# Minibinder design review: a Pseudomonas peptidase C39 domain-containing protein

The target is a peptidase C39 domain-containing protein from Pseudomonas.

Target sequence, possibly a single domain: MGVSNVFLCAAKSAGAIKKEKFSQGKLIRAEQSSIIRQGICGGISMIFLGLYAKHGLRSLTDAKSYSWSALLEFGLKIQNGLAEVHVDGVGQTASQASAQALAINCTRLGPVVGLKFVKMYPVLTWPCQERISRIVMSEPGYYLIGIPGHYVTAVCSRSGSTVFFDCNAGAAEFSGVDGMIRMLAGYFNNKQVMDLYTGSTNNVHIMRFDAM

Starting minibinder sequence: MTEIFKELVRLKKRLKELYAKFKELHNRGDLGPEYKSARSEFDEIQKIFNKLQIQFLRNTARRNGFD

In silico complex, binder last:
């Protein structure tokens, strides 16, 4: 109810050419999955990026053609892969170790969804929606964005169109980068949204992929 | 497929055991032969686990329209 409505309002205000609701929580409850009580936002986010890269999707329309049980199964497996622990070096900070693990996991997992991991950006401190906007605008690509306790995605196409996807709320398409900027500013300045996205750290990780 | 999953579970259990062992030794400052052996076995098994995990995922990926 709350977050999806905030998303749609922010998308409309940002000039979205297409917007749809999406809620992994409703999907998890509808499938009565006992293993998915804490969300699989990273897994669903990676699947979304792969679908967009493979089929040229601009929205969630083709994502609805999936069996929900198959989507949750695949999402859970990818989520587990994103969370895989790797040996940390002596003297690494928790932030350095976390970023290194994500880079390794993105390198391994990208090909599973038809993507090639290209770059981990320097770690940011939440909130940082303006800096996120600058990064995702800087180069065309498929972006996985780790915020406190959650993952979201952005796509910047070579033609200039953009997509923002939050698996708790929805997807929105924009004809250009200005819509993406306004979307991130509006959505991530809303108190209800910001209250939802908390975690043990305020680190933000931005990972860019290209299509294979 | 069921065999791959069982092997992933077995390898993960061993990885957790080895990690706990060499981290305890590291925290004590004991980086001798016992640490090196546990760390070396961990690294070897981690490589095997990583390859097998991707194989497991690719089977699911194909069912979901990915190559």
């Amino acid at each position: 109810m709350g977050v999806s409505n905030v998303f749609l309002c922010a998308a409309k205000s940002a000039g979205a050419i297409k917007k749809e609701k999406f809620s992994q929580g409703k999907l998890i409850r509808a499938e009565q999955s006992s293993i998915i009580r804490q969300g699989i936002c990273g897994g669903i986010s990676m699947i979304f990026l792969g679908l967009y890269a493979k089929h040229g999707l601009r929205s969630l329309t083709d994502a609805k053609s999936y069996s929900w049980s198959a989507l949750l199964e695949f999402g859970l497996k990818i989520q587990n892969g994103l969370a895989e622990v790797h040996v940390d070096g002596v003297g690494q900070t928790a932030s350095q170790a976390s970023a290194q693990a994500l880079a390794i996991n993105c390198t391994r997992l990208g090909p599973v969804v038809g993507l090639k991991f290209v770059k981990m950006y320097p770690v940011l401190t939440w909130p940082c929606q303006e800096r996120i906007s600058r990064i995702v605008m800087s180069e065309p690509g498929y972006y996985l964005i780790g915020i406190p306790g959650h993952y979201v995605t952005a796509v910047c196409s070579r033609s200039g169109s953009t997509v923002f996807f939050d698996c708790n709320a929805g997807a929105a398409e924009f004809s250009g980068v200005d819509g993406m900027i306004r979307m991130l500013a509006g959505y991530f300045n809303n108190k209800q949204v910001m209250d939802l996205y908390t975690g043990s750290t305020n680190n933000v990780h931005i990972m860019r992929f290209d299509a294979m | 497929m069921t065999e791959i999953f069982k092997e992933l579970v077995r390898l993960k259990k061993r990885l957790k055991e080895l990690y706990a062992k060499f981290k305890e030794l590291h925290n004590r400052g004991d980086l001798g032969p016992e640490y090196k052996s546990a760390r070396s076995e961990f690294d070897e098994i981690q490589k095997i686990f990583n390859k097998l995990q991707i194989q497991f995922l690719r089977n699911t990926a194909r069912r979901n329209g990915f190559d």

All structures and effects on binding described here are computed, not measured.

## 1. K12N

K12N, in the binder's first helix, is predicted to bind far worse than the starting design. K12 forms a salt bridge with target E84, and with the shorter, neutral asparagine the binder cannot be placed reliably. The charge pair probably helps anchor this helix. The starting design remains the running best.

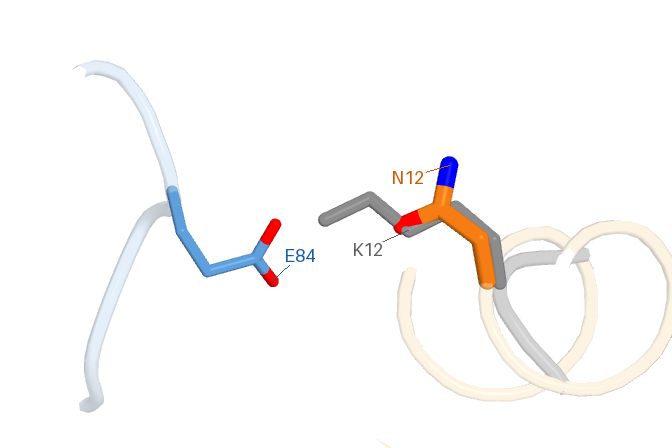
K12N overlaid on the earlier pose near target E84, with the old side chain gray, the new one orange and target residues blue. In every panel, a dashed line is a polar contact in that particular model; the text counts only contacts that most of the models share.

## 2. F49L

Computed binding drops sharply with F49L, in the second helix, so F49 stays. Its ring rests against target E84, while the leucine mutant has no dependable bound arrangement. Hydrophobicity alone seems insufficient here, and the ring's broad face may matter.

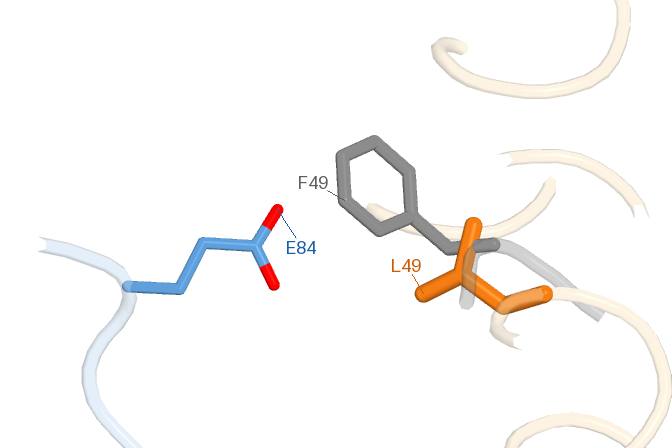
F49L beside target E84.

## 3. F56W

F56W, further along the second helix, leaves predicted binding about the same and is not kept. Both rings lie against target K77, and binder N64 loses its side contact with target Y66. The extra aromatic surface appears to add nothing.

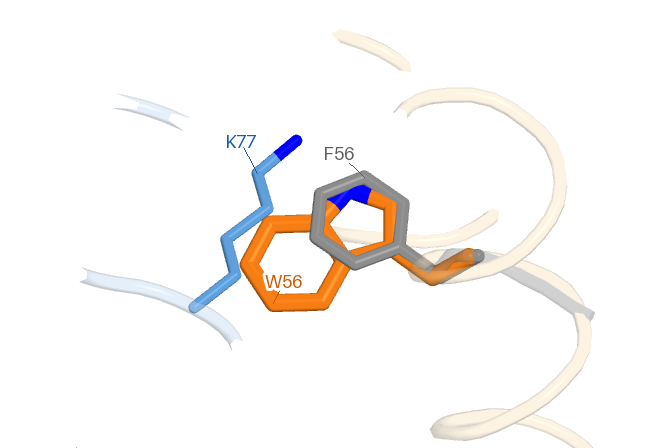
F56W beside target K77.

## 4. D67L

D67L, at the binder's C-terminus, is expected to hurt badly and is dropped. D67 only grazes target K54, yet leucine leaves the binding mode uncertain. A polar residue may suit this loop end better, but so faint a contact does not explain the size of the loss.

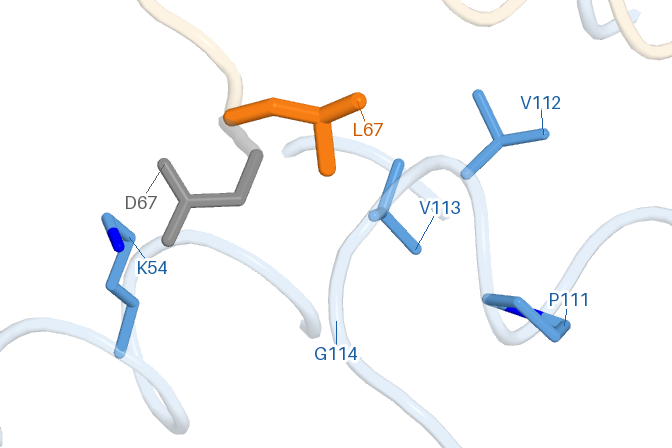
D67L overlaid on the earlier pose near target K54, P111, V112, V113 and G114.

## 5. F22Y

F22Y, in the first helix, is predicted to destabilize the complex greatly, and the running best is unchanged. F22 makes a nonpolar contact with target V87, whereas the tyrosine mutant finds no convincing placement. The added hydroxyl may crowd the site or be costly to bury.

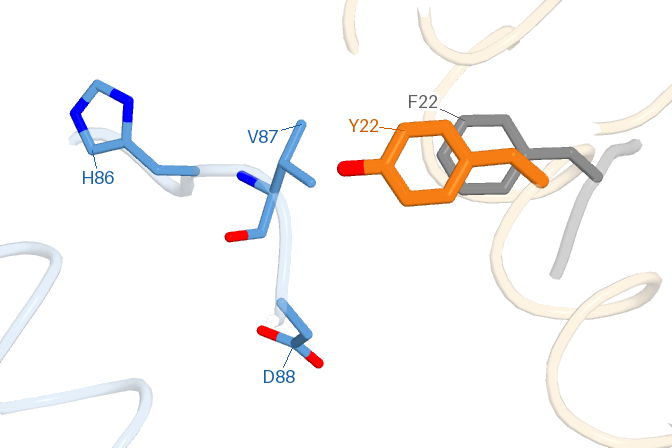
F22Y with target H86, V87 and D88.

## 6. F56V

The F56V mutant is predicted to bind better and becomes the running best. Valine still touches target K77, but the surrounding contacts shift. Binder L57 now meets target F74, binder T60 meets target E73, and binder N64 hydrogen-bonds to E73. In exchange, N64 gives up its packing against target Y66 and F74, and binder F66 leaves target G50. Since tryptophan brings no gain, a smaller side chain plausibly lets this end of the helix settle more favorably.

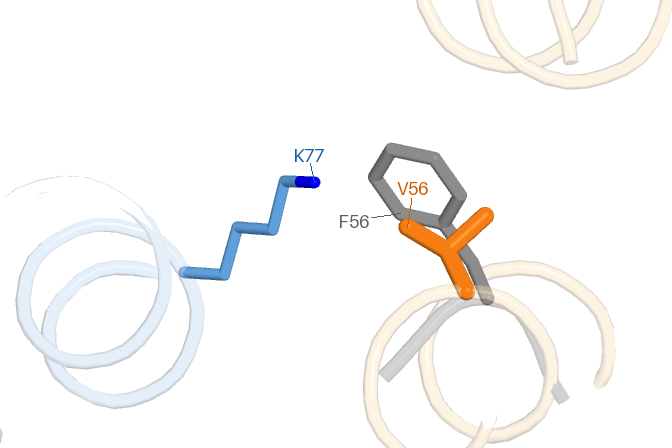
F56V beside target K77.

## 7. N50D

Added to F56V, the second-helix mutation N50D lowers computed binding and is not carried forward. Aspartate keeps the asparagine's contact with target R108 and adds a salt bridge to it, so the contacts do not explain the decline. The cost of desolvating a charge, or repulsion from nearby target E84, may outweigh the new pairing.

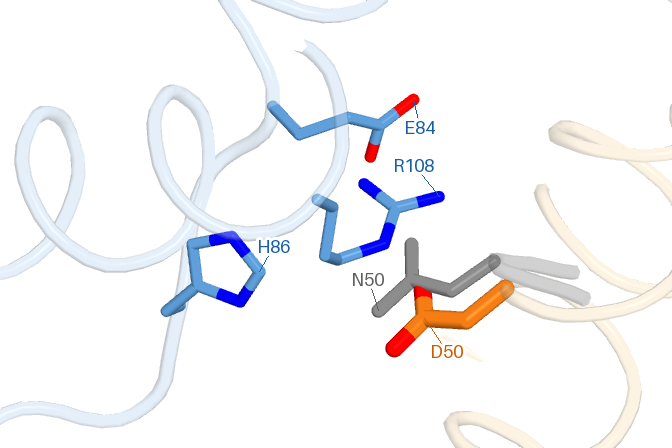
N50D with target E84, H86 and R108.

## 8. F22V

Computed binding goes up with F22V, making F22V/F56V the running best. Valine preserves the contact with target V87. Binder H26 also reaches target V90, and at the far end binder G65 gains a backbone hydrogen bond to target Y66. Taken with the tyrosine result, this suggests that a compact, nonpolar residue at position 22 fits best against the target loop.

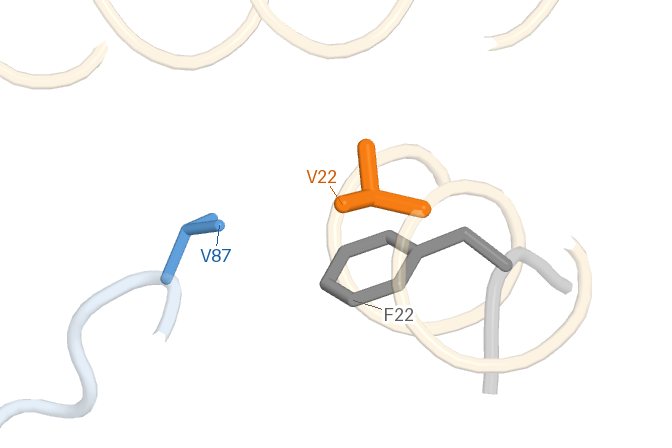
F22V beside target V87.

## 9. A61I

A61I, late in the second helix, is predicted to bind far worse than the running best, so alanine stays. A61 touches target F74. Isoleucine touches both F74 and V112, but binder G65 loses its backbone hydrogen bond to target Y66. The added bulk probably wedges the helix end away from its preferred position.

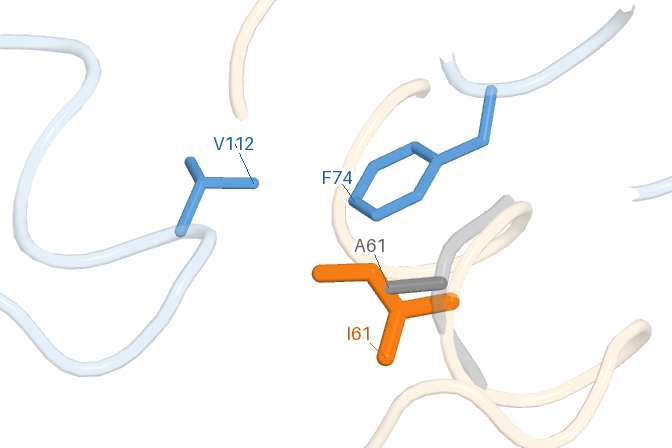
A61I with target F74 and V112.

## 10. F66N

F66N, in the binder's C-terminal loop, is expected to hurt severely and is set aside. F66 nestles among target I47, Y66, A70, L71 and F74, and with asparagine no trustworthy complex emerges. A small polar amide is likely a poor match for this hydrophobic pocket.

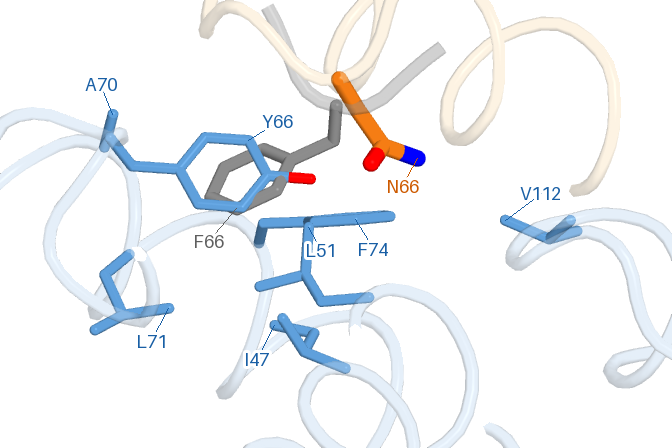
F66N among target I47, L51, Y66, A70, L71, F74 and V112.

## 11. D67S

Predicted binding is essentially unchanged by D67S, which is not adopted. In the running best, D67 has a backbone hydrogen bond to target K54. Serine only brushes that lysine, and the bond from binder G65 to target Y66 also disappears. Neither bond nor the side-chain charge seems essential, although the earlier leucine result suggests that polarity matters.

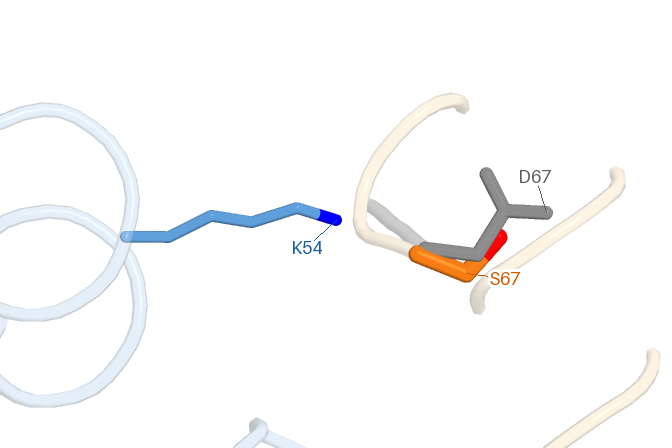
D67S beside target K54.

## 12. F66V

F66V is predicted to destabilize the complex substantially, so F66 is retained. Valine still reaches target Y66 and F74 but loses I47, A70 and L71. Farther away, binder Q46 loses its hydrogen bond to the backbone of target V85. Together with asparagine, this mutant implies that the pocket needs a large side chain to fill it.

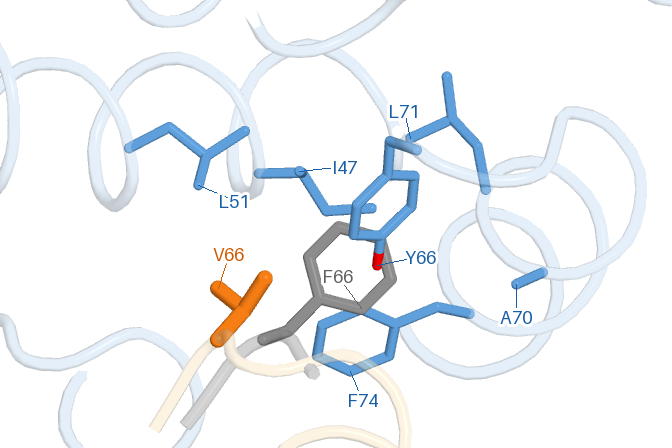
F66V among target I47, L51, Y66, A70, L71 and F74.

## 13. R39L

With R39L, early in the second helix, computed binding holds about level and the running best stands. Leucine touches target V87 just as arginine does. Binder V22 moves from target V87 to V90, while binder K12 and Y19 gain packing against target E84 and H86, respectively. The contacts appear to be redistributed without net benefit.

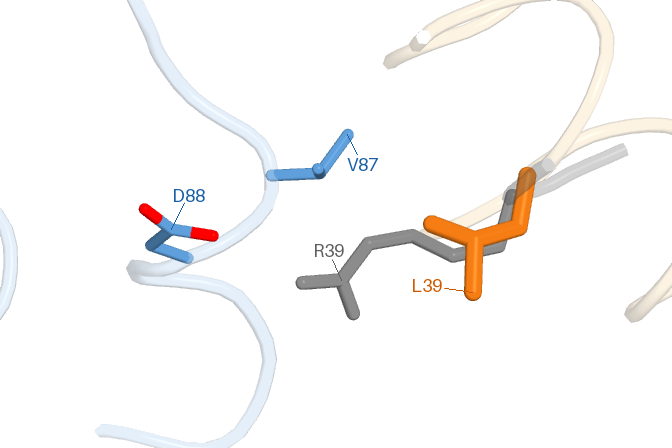
R39L with target V87 and D88.

## 14. D43I

D43I, in the second helix, is predicted to stabilize the complex, and F22V/D43I/F56V becomes the running best. Aspartate has no consistent partner on the target, whereas isoleucine sits against V87. Binder V22 adds a contact with target V90 and binder F42 adds one with target V85, though binder I54 loses target V112. Replacing a charge with a branched hydrocarbon probably extends the nonpolar surface around the valine-rich target loop.

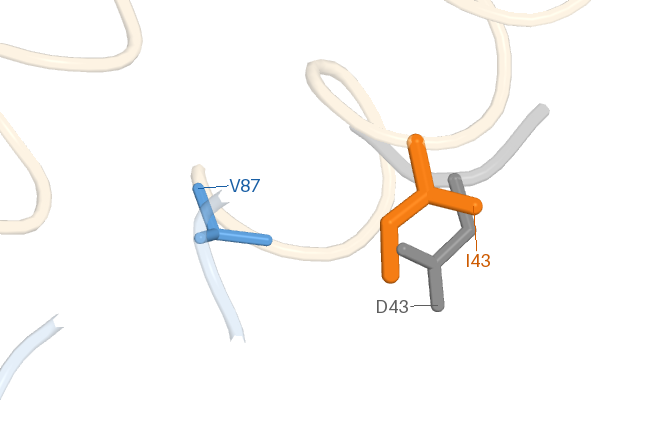
D43I beside target V87.

## 15. K16M

K16M, in the first helix, has little effect on predicted binding and is not kept. Lysine makes no lasting target contact, and methionine only skims target V85. Binder G65 also loses its backbone hydrogen bond to target Y66. Position 16 seems too peripheral to contribute much.

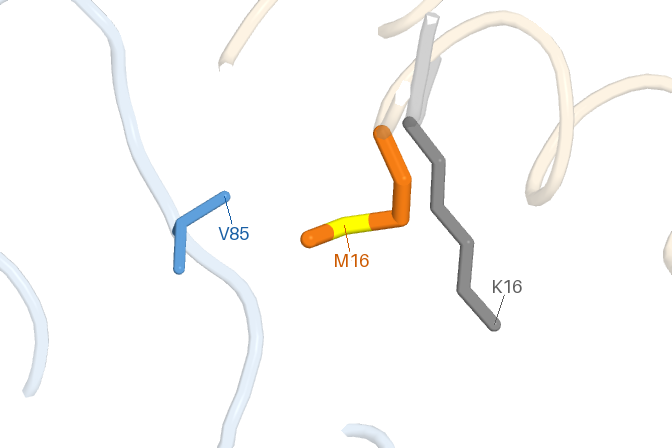
K16M beside target V85.

## 16. K23R

The first-helix mutant K23R is expected to bind about as well as the running best, so K23 stays. Arginine turns a glancing contact with target V90 into a fuller one. A little more contact between a flexible, charged side chain and a valine apparently counts for little.

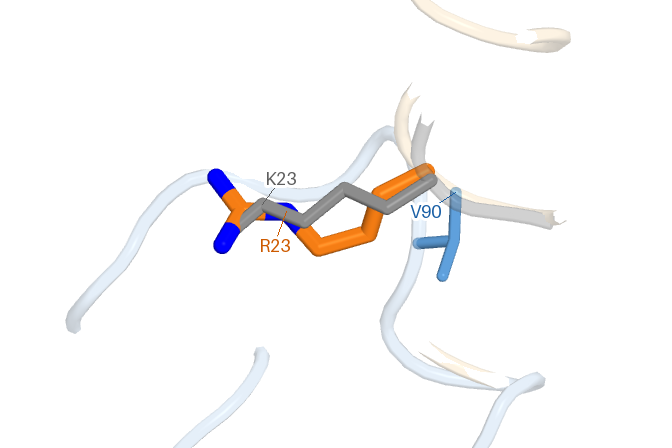
K23R beside target V90.

## 17. L57R

Computed binding falls steeply with L57R, in the second helix, and the mutation is discarded. L57 is surrounded by target F74, K77, I78 and V112, while the arginine mutant cannot be positioned with any certainty. The likely cause is a long, positive side chain forced into a mostly nonpolar site beside a lysine.

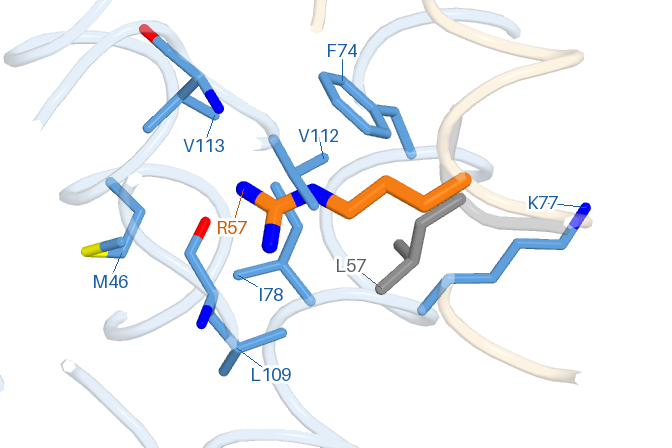
L57R overlaid on the earlier pose among target M46, F74, K77, I78, L109, V112 and V113.

## The overall best and what the target favors

The best design is F22V/D43I/F56V, which is predicted to bind far better than the start and has a confidently modelled interface.

Final sequence: MTEIFKELVRLKKRLKELYAKVKELHNRGDLGPEYKSARSEFIEIQKIFNKLQIQVLRNTARRNGFD

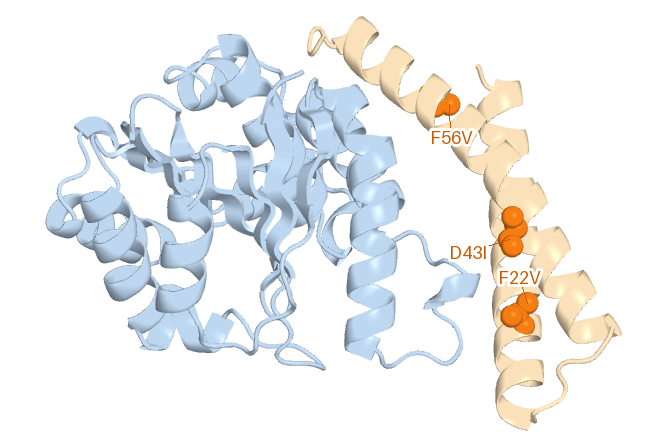
The final complex, with the target pale blue, the binder pale orange and the side chains changed by F22V/D43I/F56V as orange spheres.

The predictions favor a binder that covers two hydrophobic regions. On the target's helical face, around F74, they favor a large aromatic residue at binder position 66, leucine at 57 and a small residue at 61. At position 56, beside target K77, compact valine does better than either aromatic residue.

On the target loop carrying V85, V87 and V90, they favor valine at binder position 22 and isoleucine at 43, alongside binder Y19 and F42. Between the two regions, lysine at 12 and phenylalanine at 49 are favored against target E84. The modelled complex also has hydrogen bonds from binder Q46 to target V85 and H86, and from binder Q53 to target R108, plus a salt bridge from binder R63 to target E73. No mutant tests these three positions.

Binder positions 16, 23 and 39 tolerate the mutations tried, and 67 tolerates serine. The predictions argue against arginine at 57, aspartate at 50, tyrosine at 22, leucine at 67, added bulk at 61, and smaller side chains at 12, 49 or 66. Overall, they favor nonpolar side chains sized to each site, with the charge pair to target E84 preserved.